The target is a JAB domain-containing protein from Moraxellaceae.

Target sequence, possibly a single domain of the protein: MIKHIFTFDNLSPIKNILIEDIVIKYMRQYQQIEKGLPEACGILMGEKRGINQEYLILKHISMPQHSDIRQPYYYHRQTKGHQEILNHYHKLTNGTIQYMGEWHTHPQKIAKPSLTDYIAWLQTCKYFSNVVLIFYIVGNEQDWIGIQMNERIFEPIEYELES

Starting nanobody, with both chains numbered sequentially rather than by an antibody scheme: QVQLVESGGGLVQAGGSLRLSCAASGIIFTNYFMGWYRQAPGKERELVAGIASKSDLAYYADSVKGRFTISRDNAKNTVYLQMNSLKPEDTAVYYCAAQNVRNPALEYWGQGTQVTVSS

Modelled complex:
Amino acid sequence: MIKHIFTFDNLSPIKNILIEDIVIKYMRQYQQIEKGLPEACGILMGEKRGINQEYLILKHISMPQHSDIRQPYYYHRQTKGHQEILNHYHKLTNGTIQYMGEWHTHPQKIAKPSLTDYIAWLQTCKYFSNVVLIFYIVGNEQDWIGIQMNERIFEPIEYELES
Amino acid sequence: QVQLVESGGGLVQAGGSLRLSCAASGIIFTNYFMGWYRQAPGKERELVAGIASKSDLAYYADSVKGRFTISRDNAKNTVYLQMNSLKPEDTAVYYCAAQNVRNPALEYWGQGTQVTVSS
Repeated sequence: MIKHIFTFDNLSPIKNILIEDIVIKYMRQYQQIEKGLPEACGILMGEKRGINQEYLILKHISMPQHSDIRQPYYYHRQTKGHQEILNHYHKLTNGTIQYMGEWHTHPQKIAKPSLTDYIAWLQTCKYFSNVVLIFYIVGNEQDWIGIQMNERIFEPIEYELES
Repeated sequence: QVQLVESGGGLVQAGGSLRLSCAASGIIFTNYFMGWYRQAPGKERELVAGIASKSDLAYYADSVKGRFTISRDNAKNTVYLQMNSLKPEDTAVYYCAAQNVRNPALEYWGQGTQVTVSS
């Protein structure tokens, strides 16, 4: 079972993020490799581990619900599609699986956050005060991942594949 | 035709201030987030500050927090960057950018304005 491991430095509230390869593969089904393909987005779901909850494990995603993640209005109203998926996993796992953040796609080869991404993430983190959220951007060749708590974004300093 | 025209750059002593302006035309201004990027020689372009279309929500890079303030005037289709306590490290070409709130691929750039901070 292939695992993607991202390591953060001492300034970060999180030490490691582990993402199972199948989660990456599900998001990559929506890569914008052809002109005109629409942006895809969804939520990230997983577990927090460790005494200080410093280890994050991504296990599931929701598939695109075209407008929900990008607009605070849909997010506030607990948009039906994504909220139902989250409730399903939360109930199935007796509360172990939690909302962990958001993912979306970019049409560029190397994904980087846009102006729109930074502003939207600030808005999301305002609703989740003092909570660490994962943001994942799928590129056509290279993805981007970061975490955010309040107004501060942290990027990993190291990446490994583990079997 | 979309145009973003920056002004207000120049040479300033360290510790000084400058105010950049970017006038937008050819877009529905309130449909766009506005931002300022900068690029120093030999470095990649970086987002310095960004501002939402409908609220006072603003993003700032860590390197400029507390010193720079972004604002917008939707009646004048103009975004501003007030730069205080300038450092030599702030020397760069500053670019105005507009990005559509619904479709980030719809993005426009100004031609840039040089800011040079001497020690």

All structures and effects on binding described here are computational predictions, not measurements.

## Trial 1: CDR positions 33, 52 and 99

With F33→N, A52→E and Q99→E, the nanobody outperforms the starting design in silico. N33 keeps the phenylalanine's contacts with target L115 and I119 but gives up T116. Where A52 only grazed target I119, the longer E52 lies against it and hydrogen-bonds to target Q123. E99 still touches target L115 and bonds to the side chain and backbone of T116, although the bond to the L115 backbone is absent here. The added reach at 52 may help, but no mutation is tested alone. All three are carried forward as the new parent.

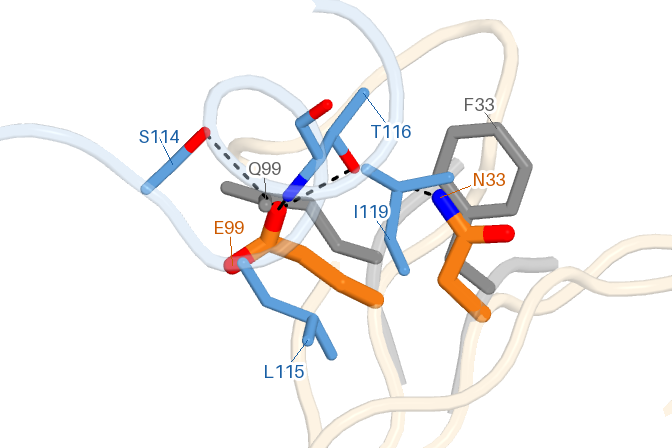
Q99→E and F33→N beside target L115, T116 and I119, with old side chains in gray, new ones in orange and target residues in blue. These views use one predicted model apiece and draw its polar contacts as dashes; the text counts only contacts that most of the models share.

## Trial 2: positions 57 and 102

Predicted affinity falls with L57→M and R102→I. In CDR2, methionine meets the same helical target residues as leucine, L122 and Q123. In CDR3, R102 brushes target Y74, and isoleucine is similarly marginal against Y73 and Y74. These similar contacts do not explain the decline, and the parent is kept.

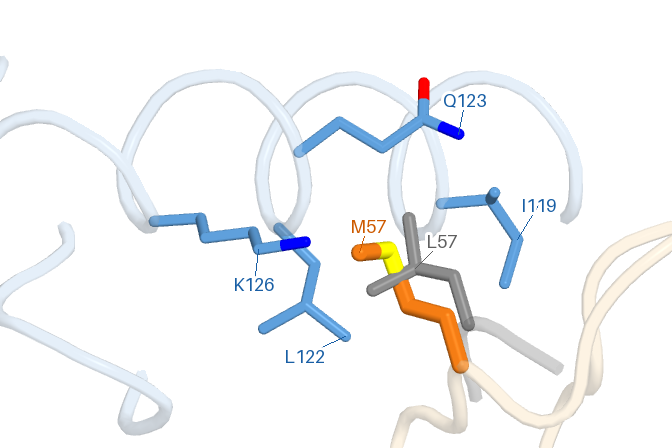
L57→M beside target L122, Q123 and K126.

## Trial 3: positions 28 and 105

The modelled interface improves with I28→T and A105→S. Neither residue at CDR1 position 28 holds a steady contact with the target, and in CDR3 the serine loses the contact that A105 made with target Y73. Both mutations add polarity, which may suit exposed loop positions, but the contacts offer no reason for the gain. This variant becomes the parent.

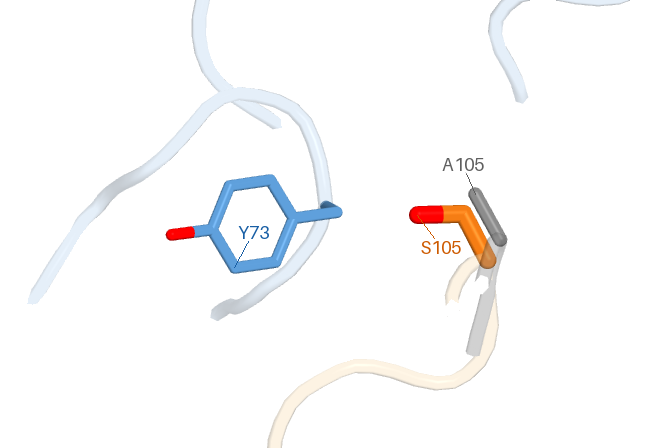
A105→S near target Y73.

## Trial 4: positions 51 and 104

The variant carrying I51→L and P104→R underperforms the parent in silico. Either side chain at CDR2 position 51 only skims target I119. In CDR3, arginine retains the proline's contact with target T116, adds salt bridges to target E39 and D117, and hydrogen-bonds to target H104. Binder E99 also comes to rest against target S114. The new pairings look favorable, so the cost may lie in the altered branching at 51 or in losing proline's rigidity. Neither mutation is retained.

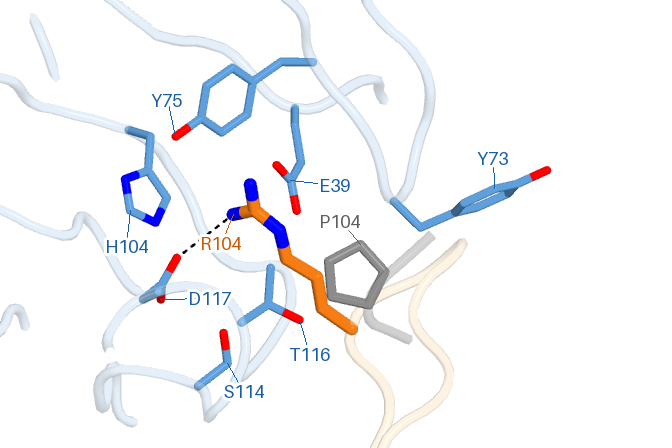
P104→R among target E39, H104, T116 and D117.

## Trial 5: CDR2 positions 52, 57 and 58

Predicted binding is much weaker after E52→R, L57→E and A58→I, and the nanobody can no longer be placed reliably on the target. In the parent, these positions face a target helix: E52 meets I119 and Q123, L57 meets L122 and Q123, and A58 lightly touches L122. Reversing one charge, introducing another and adding bulk could each disturb this partly hydrophobic fit. The parent stands.

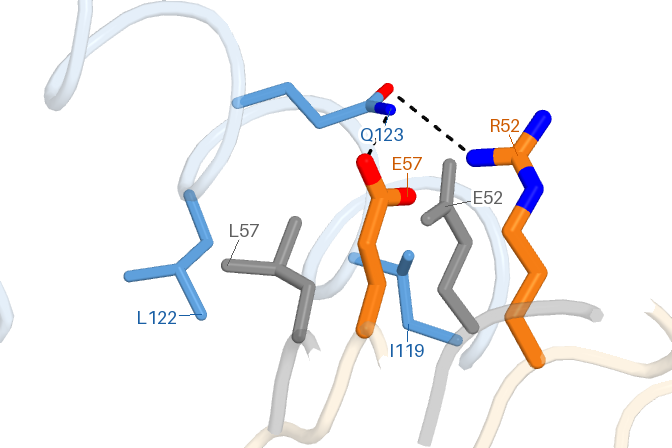
L57→E and E52→R with target I119, L122 and Q123.

## Trial 6: positions 35 and 99

G35→H with E99→T sharply reduces predicted binding, leaving no trustworthy model of the complex. The parent's G35, in CDR1, sits at the edge of contact with target L115, where a histidine ring may not fit. Threonine is probably too short to reproduce the hydrogen bonds that E99 makes around target T116. Both mutations are discarded.

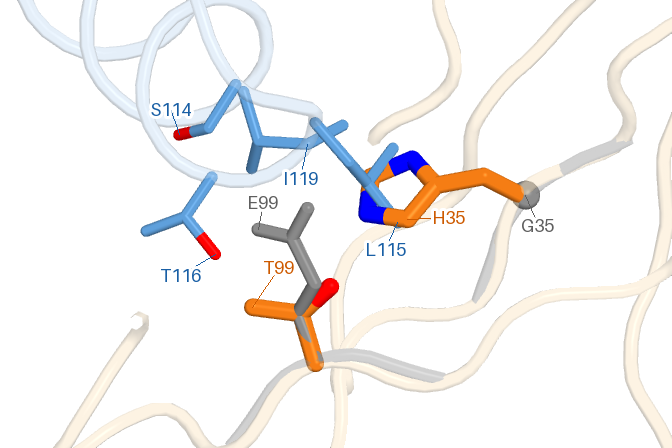
E99→T and G35→H laid onto the parent's pose, near target S114, L115, T116 and I119.

## Trial 7: positions 35 and 105

The modelled interface deteriorates severely with G35→S and S105→V, and the binding orientation becomes uncertain. The parent's S105 has no steady target contact to lose, while G35 lies close to target L115. Even a small side chain may therefore be unwelcome at 35, although a β-branched valine could also reshape CDR3. The parent is unchanged.

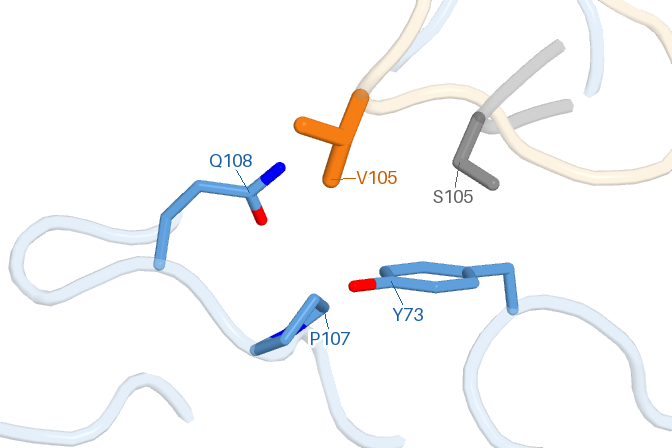
S105→V with target Y73, P107 and Q108.

## Trial 8: positions 58 and 103

Introducing A58→W and N103→Y makes predicted affinity fall steeply. Tryptophan, like alanine, only grazes target L122, and tyrosine brushes target Q71 from a CDR3 position that had no steady contact. The large rings thus gain almost no packing, though that alone does not explain so large a loss. Neither is carried forward.

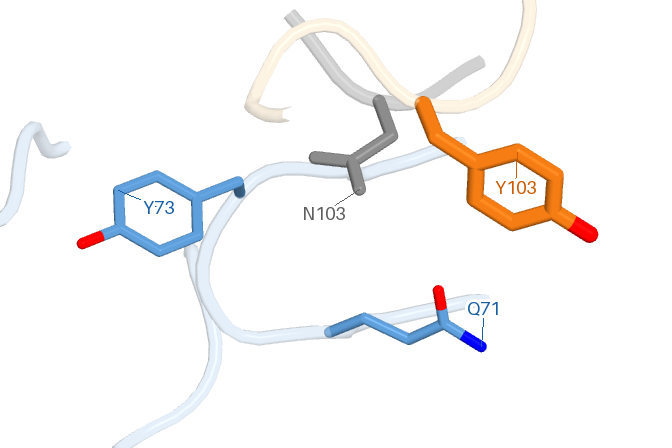
N103→Y near target Q71 and Y73.

## Trial 9: positions 57 and 103

Predicted binding is weaker with L57→D and N103→F. Aspartate exchanges the leucine's packing against target L122 and Q123 for a salt bridge to target K126. F103 makes only glancing contact with target Q71, while binder P104 and S105 settle against target Y74 and Y73, respectively. An exposed ion pair may be poor compensation for nonpolar packing, but F103 could share the blame. The parent is retained.

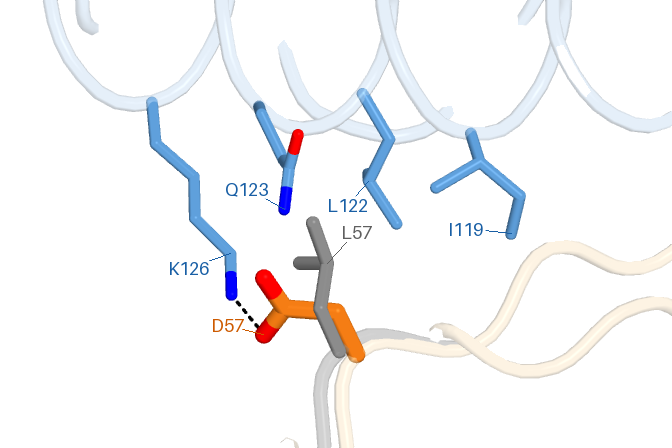
L57→D beside target L122, Q123 and K126.

## Trial 10: positions 50 and 104

Combining G50→V with P104→R gives a variant that outperforms the parent by a wide margin in silico. In CDR2, G50 scarcely reached target L115 and I119, whereas valine nestles against both and against Y118, apparently filling a hydrophobic gap. R104 replaces the proline's contact with target T116 with a salt bridge to E39, packing against H106 and a main-chain hydrogen bond to Y73. Binder Y37 now meets target L115, which binder N33 and L47 release, and binder S105 rests on target Y73.

P104→R also appeared in trial 4, with a different partner and a lower outcome, so the arginine does not guarantee a gain. The contrast suggests a role for V50 without isolating it. Both mutations enter the parent.

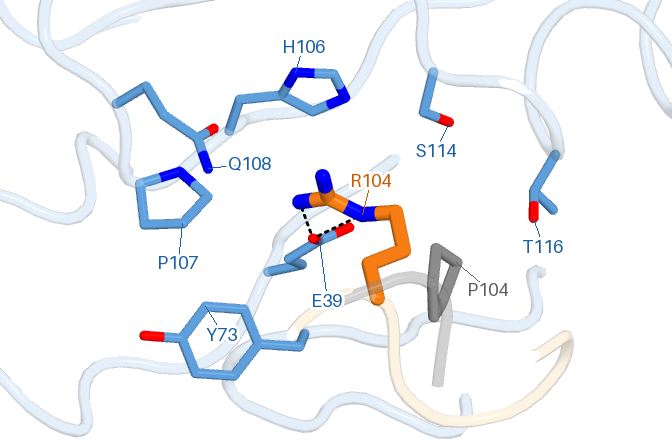
P104→R with target E39, Y73, H106 and T116.

## Trial 11: CDR3 positions 99, 103 and 105

With E99→W, N103→Y and S105→W, predicted binding is greatly reduced and no dependable pose emerges. Tryptophan cannot accept the hydrogen bonds that E99 receives from target T116. The parent's N103 and S105 both lie by target Y73, the former only loosely, and bulky rings may crowd this part of the loop. All three mutations are dropped.

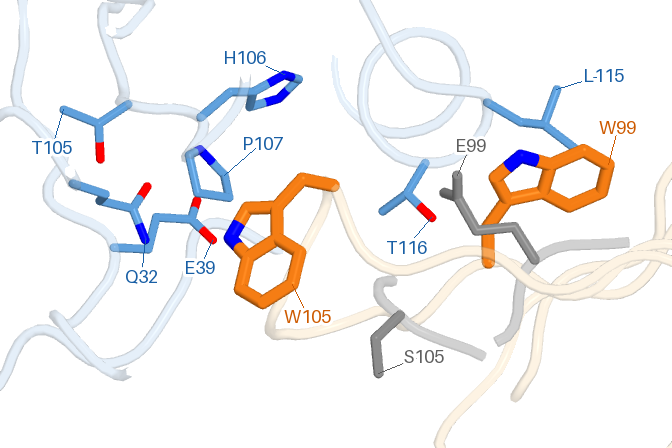
E99→W and S105→W with target E39, H106, L115 and T116.

## Trial 12: positions 33, 51 and 58

Predicted binding is essentially unchanged by N33→L, I51→V and A58→G. In the parent, N33 hydrogen-bonds to target T116; leucine instead lies against L115 and T116. Binder positions 51 and 58 remain marginal to target I119 and L122, respectively, and binder V50 loses contact with target Y118. Position 33 seems to accept either polar or nonpolar contact, though opposing effects may cancel. The parent is kept.

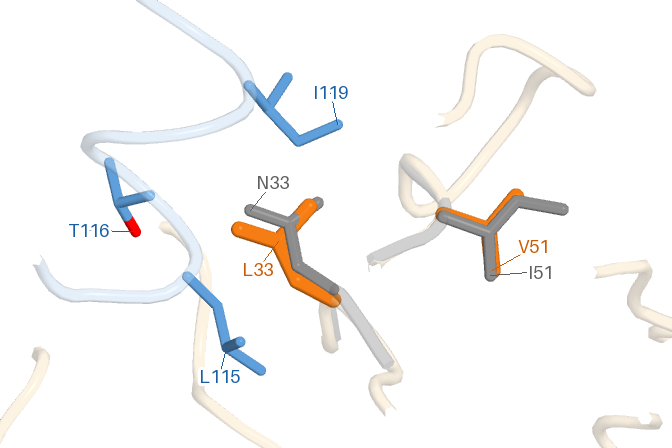
N33→L and I51→V beside target L115, T116 and I119.

## Trial 13: CDR1 positions 33 and 35

Predicted affinity drops heavily with N33→E and G35→K, and the complex cannot be modelled with confidence. The parent's N33 bonds to target T116 and its G35 borders target L115. The mutations would bring charges toward a largely nonpolar surface, and lysine again adds bulk where glycine had none. Neither is adopted.

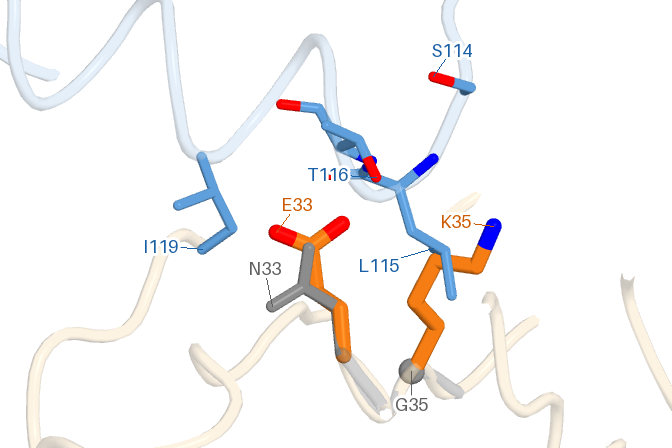
N33→E and G35→K laid onto the parent's pose, near target L115, T116 and I119.

## Trial 14: positions 50, 102 and 104

The modelled interface deteriorates markedly with V50→T, R102→Y and R104→H. Threonine, similar in shape to valine but polar, keeps target L115 and I119 while losing Y118. Y102 only brushes target Y74, against which R102 was packed. Binder H104 bonds to the backbone of target Y73 and touches Y74 and T116, but lacks the arginine's salt bridge to E39 and contact with H106.

Elsewhere, binder E44 loses its salt bridge to target K112 and binder S105 leaves target Y73. Binder N33 regains target L115 and I119, and binder L47 regains L115, evidently without making up the deficit. Lost charge pairing and poorer hydrophobic fit plausibly both contribute, and the parent stays.

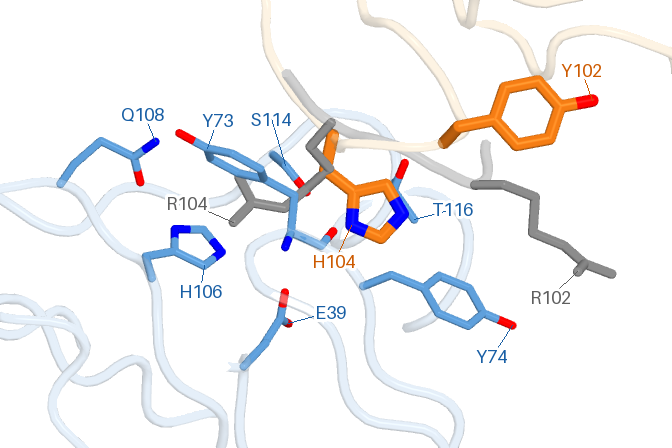
R104→H and R102→Y with target E39, Y73, Y74, H106 and T116.

## Trial 15: positions 35 and 99

G35→M together with E99→T leaves predicted binding far weaker, with no credible docked arrangement. As in trial 6, threonine probably cannot reach target T116 as E99 does, and methionine may crowd target L115. The shared E99→T prevents assigning the loss to position 35. Both mutations are rejected.

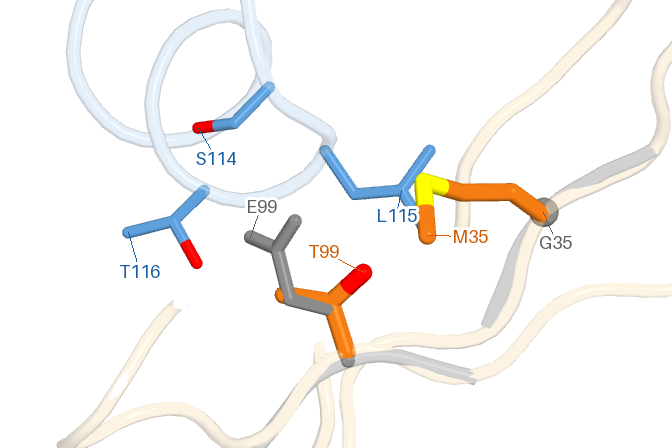
E99→T and G35→M laid onto the parent's pose, near target S114, L115 and T116.

## The resulting design and what the target favors

The best design is that of trial 10, which carries I28→T, F33→N, G50→V, A52→E, Q99→E, P104→R and A105→S. It far outperforms the starting nanobody in silico, and its interface is predicted with confidence.

Final sequence: QVQLVESGGGLVQAGGSLRLSCAASGITFTNYNMGWYRQAPGKERELVAVIESKSDLAYYADSVKGRFTISRDNAKNTVYLQMNSLKPEDTAVYYCAAENVRNRSLEYWGQGTQVTVSS

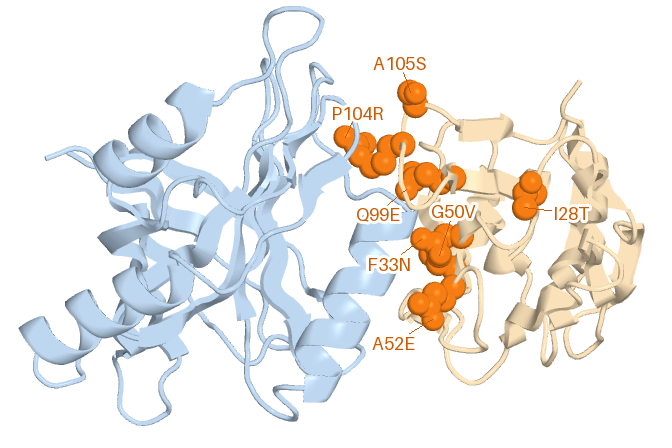
The final complex, with the target in pale blue, the nanobody in pale orange and side chains that differ from the start as orange spheres.

The predictions favor nonpolar coverage of the target's helical face from L115 to K126. Binder V50 sits against L115, Y118 and I119, supported by Y37, L47, Y59 and the stem of E52, while L57 covers L122, Q123 and K126. Target T116 is best served by hydrogen-bond partners, here E99 and N33, although leucine appears tolerable at 33.

Around this core, the models favor complementary charges: binder R104 with target E39, and framework E44 and D62 with target K112 and R152. In CDR3, R102 and S105 rest against target Y74 and Y73.

The predictions argue against replacing G35, E99 or L57, and against large aromatic residues at 58 and 103, since every variant doing so underperforms. Because these mutations always occur in combination, each preference remains an inference. An added salt bridge is not sufficient by itself, and the favored design pairs its charges with close hydrophobic packing on the target helix.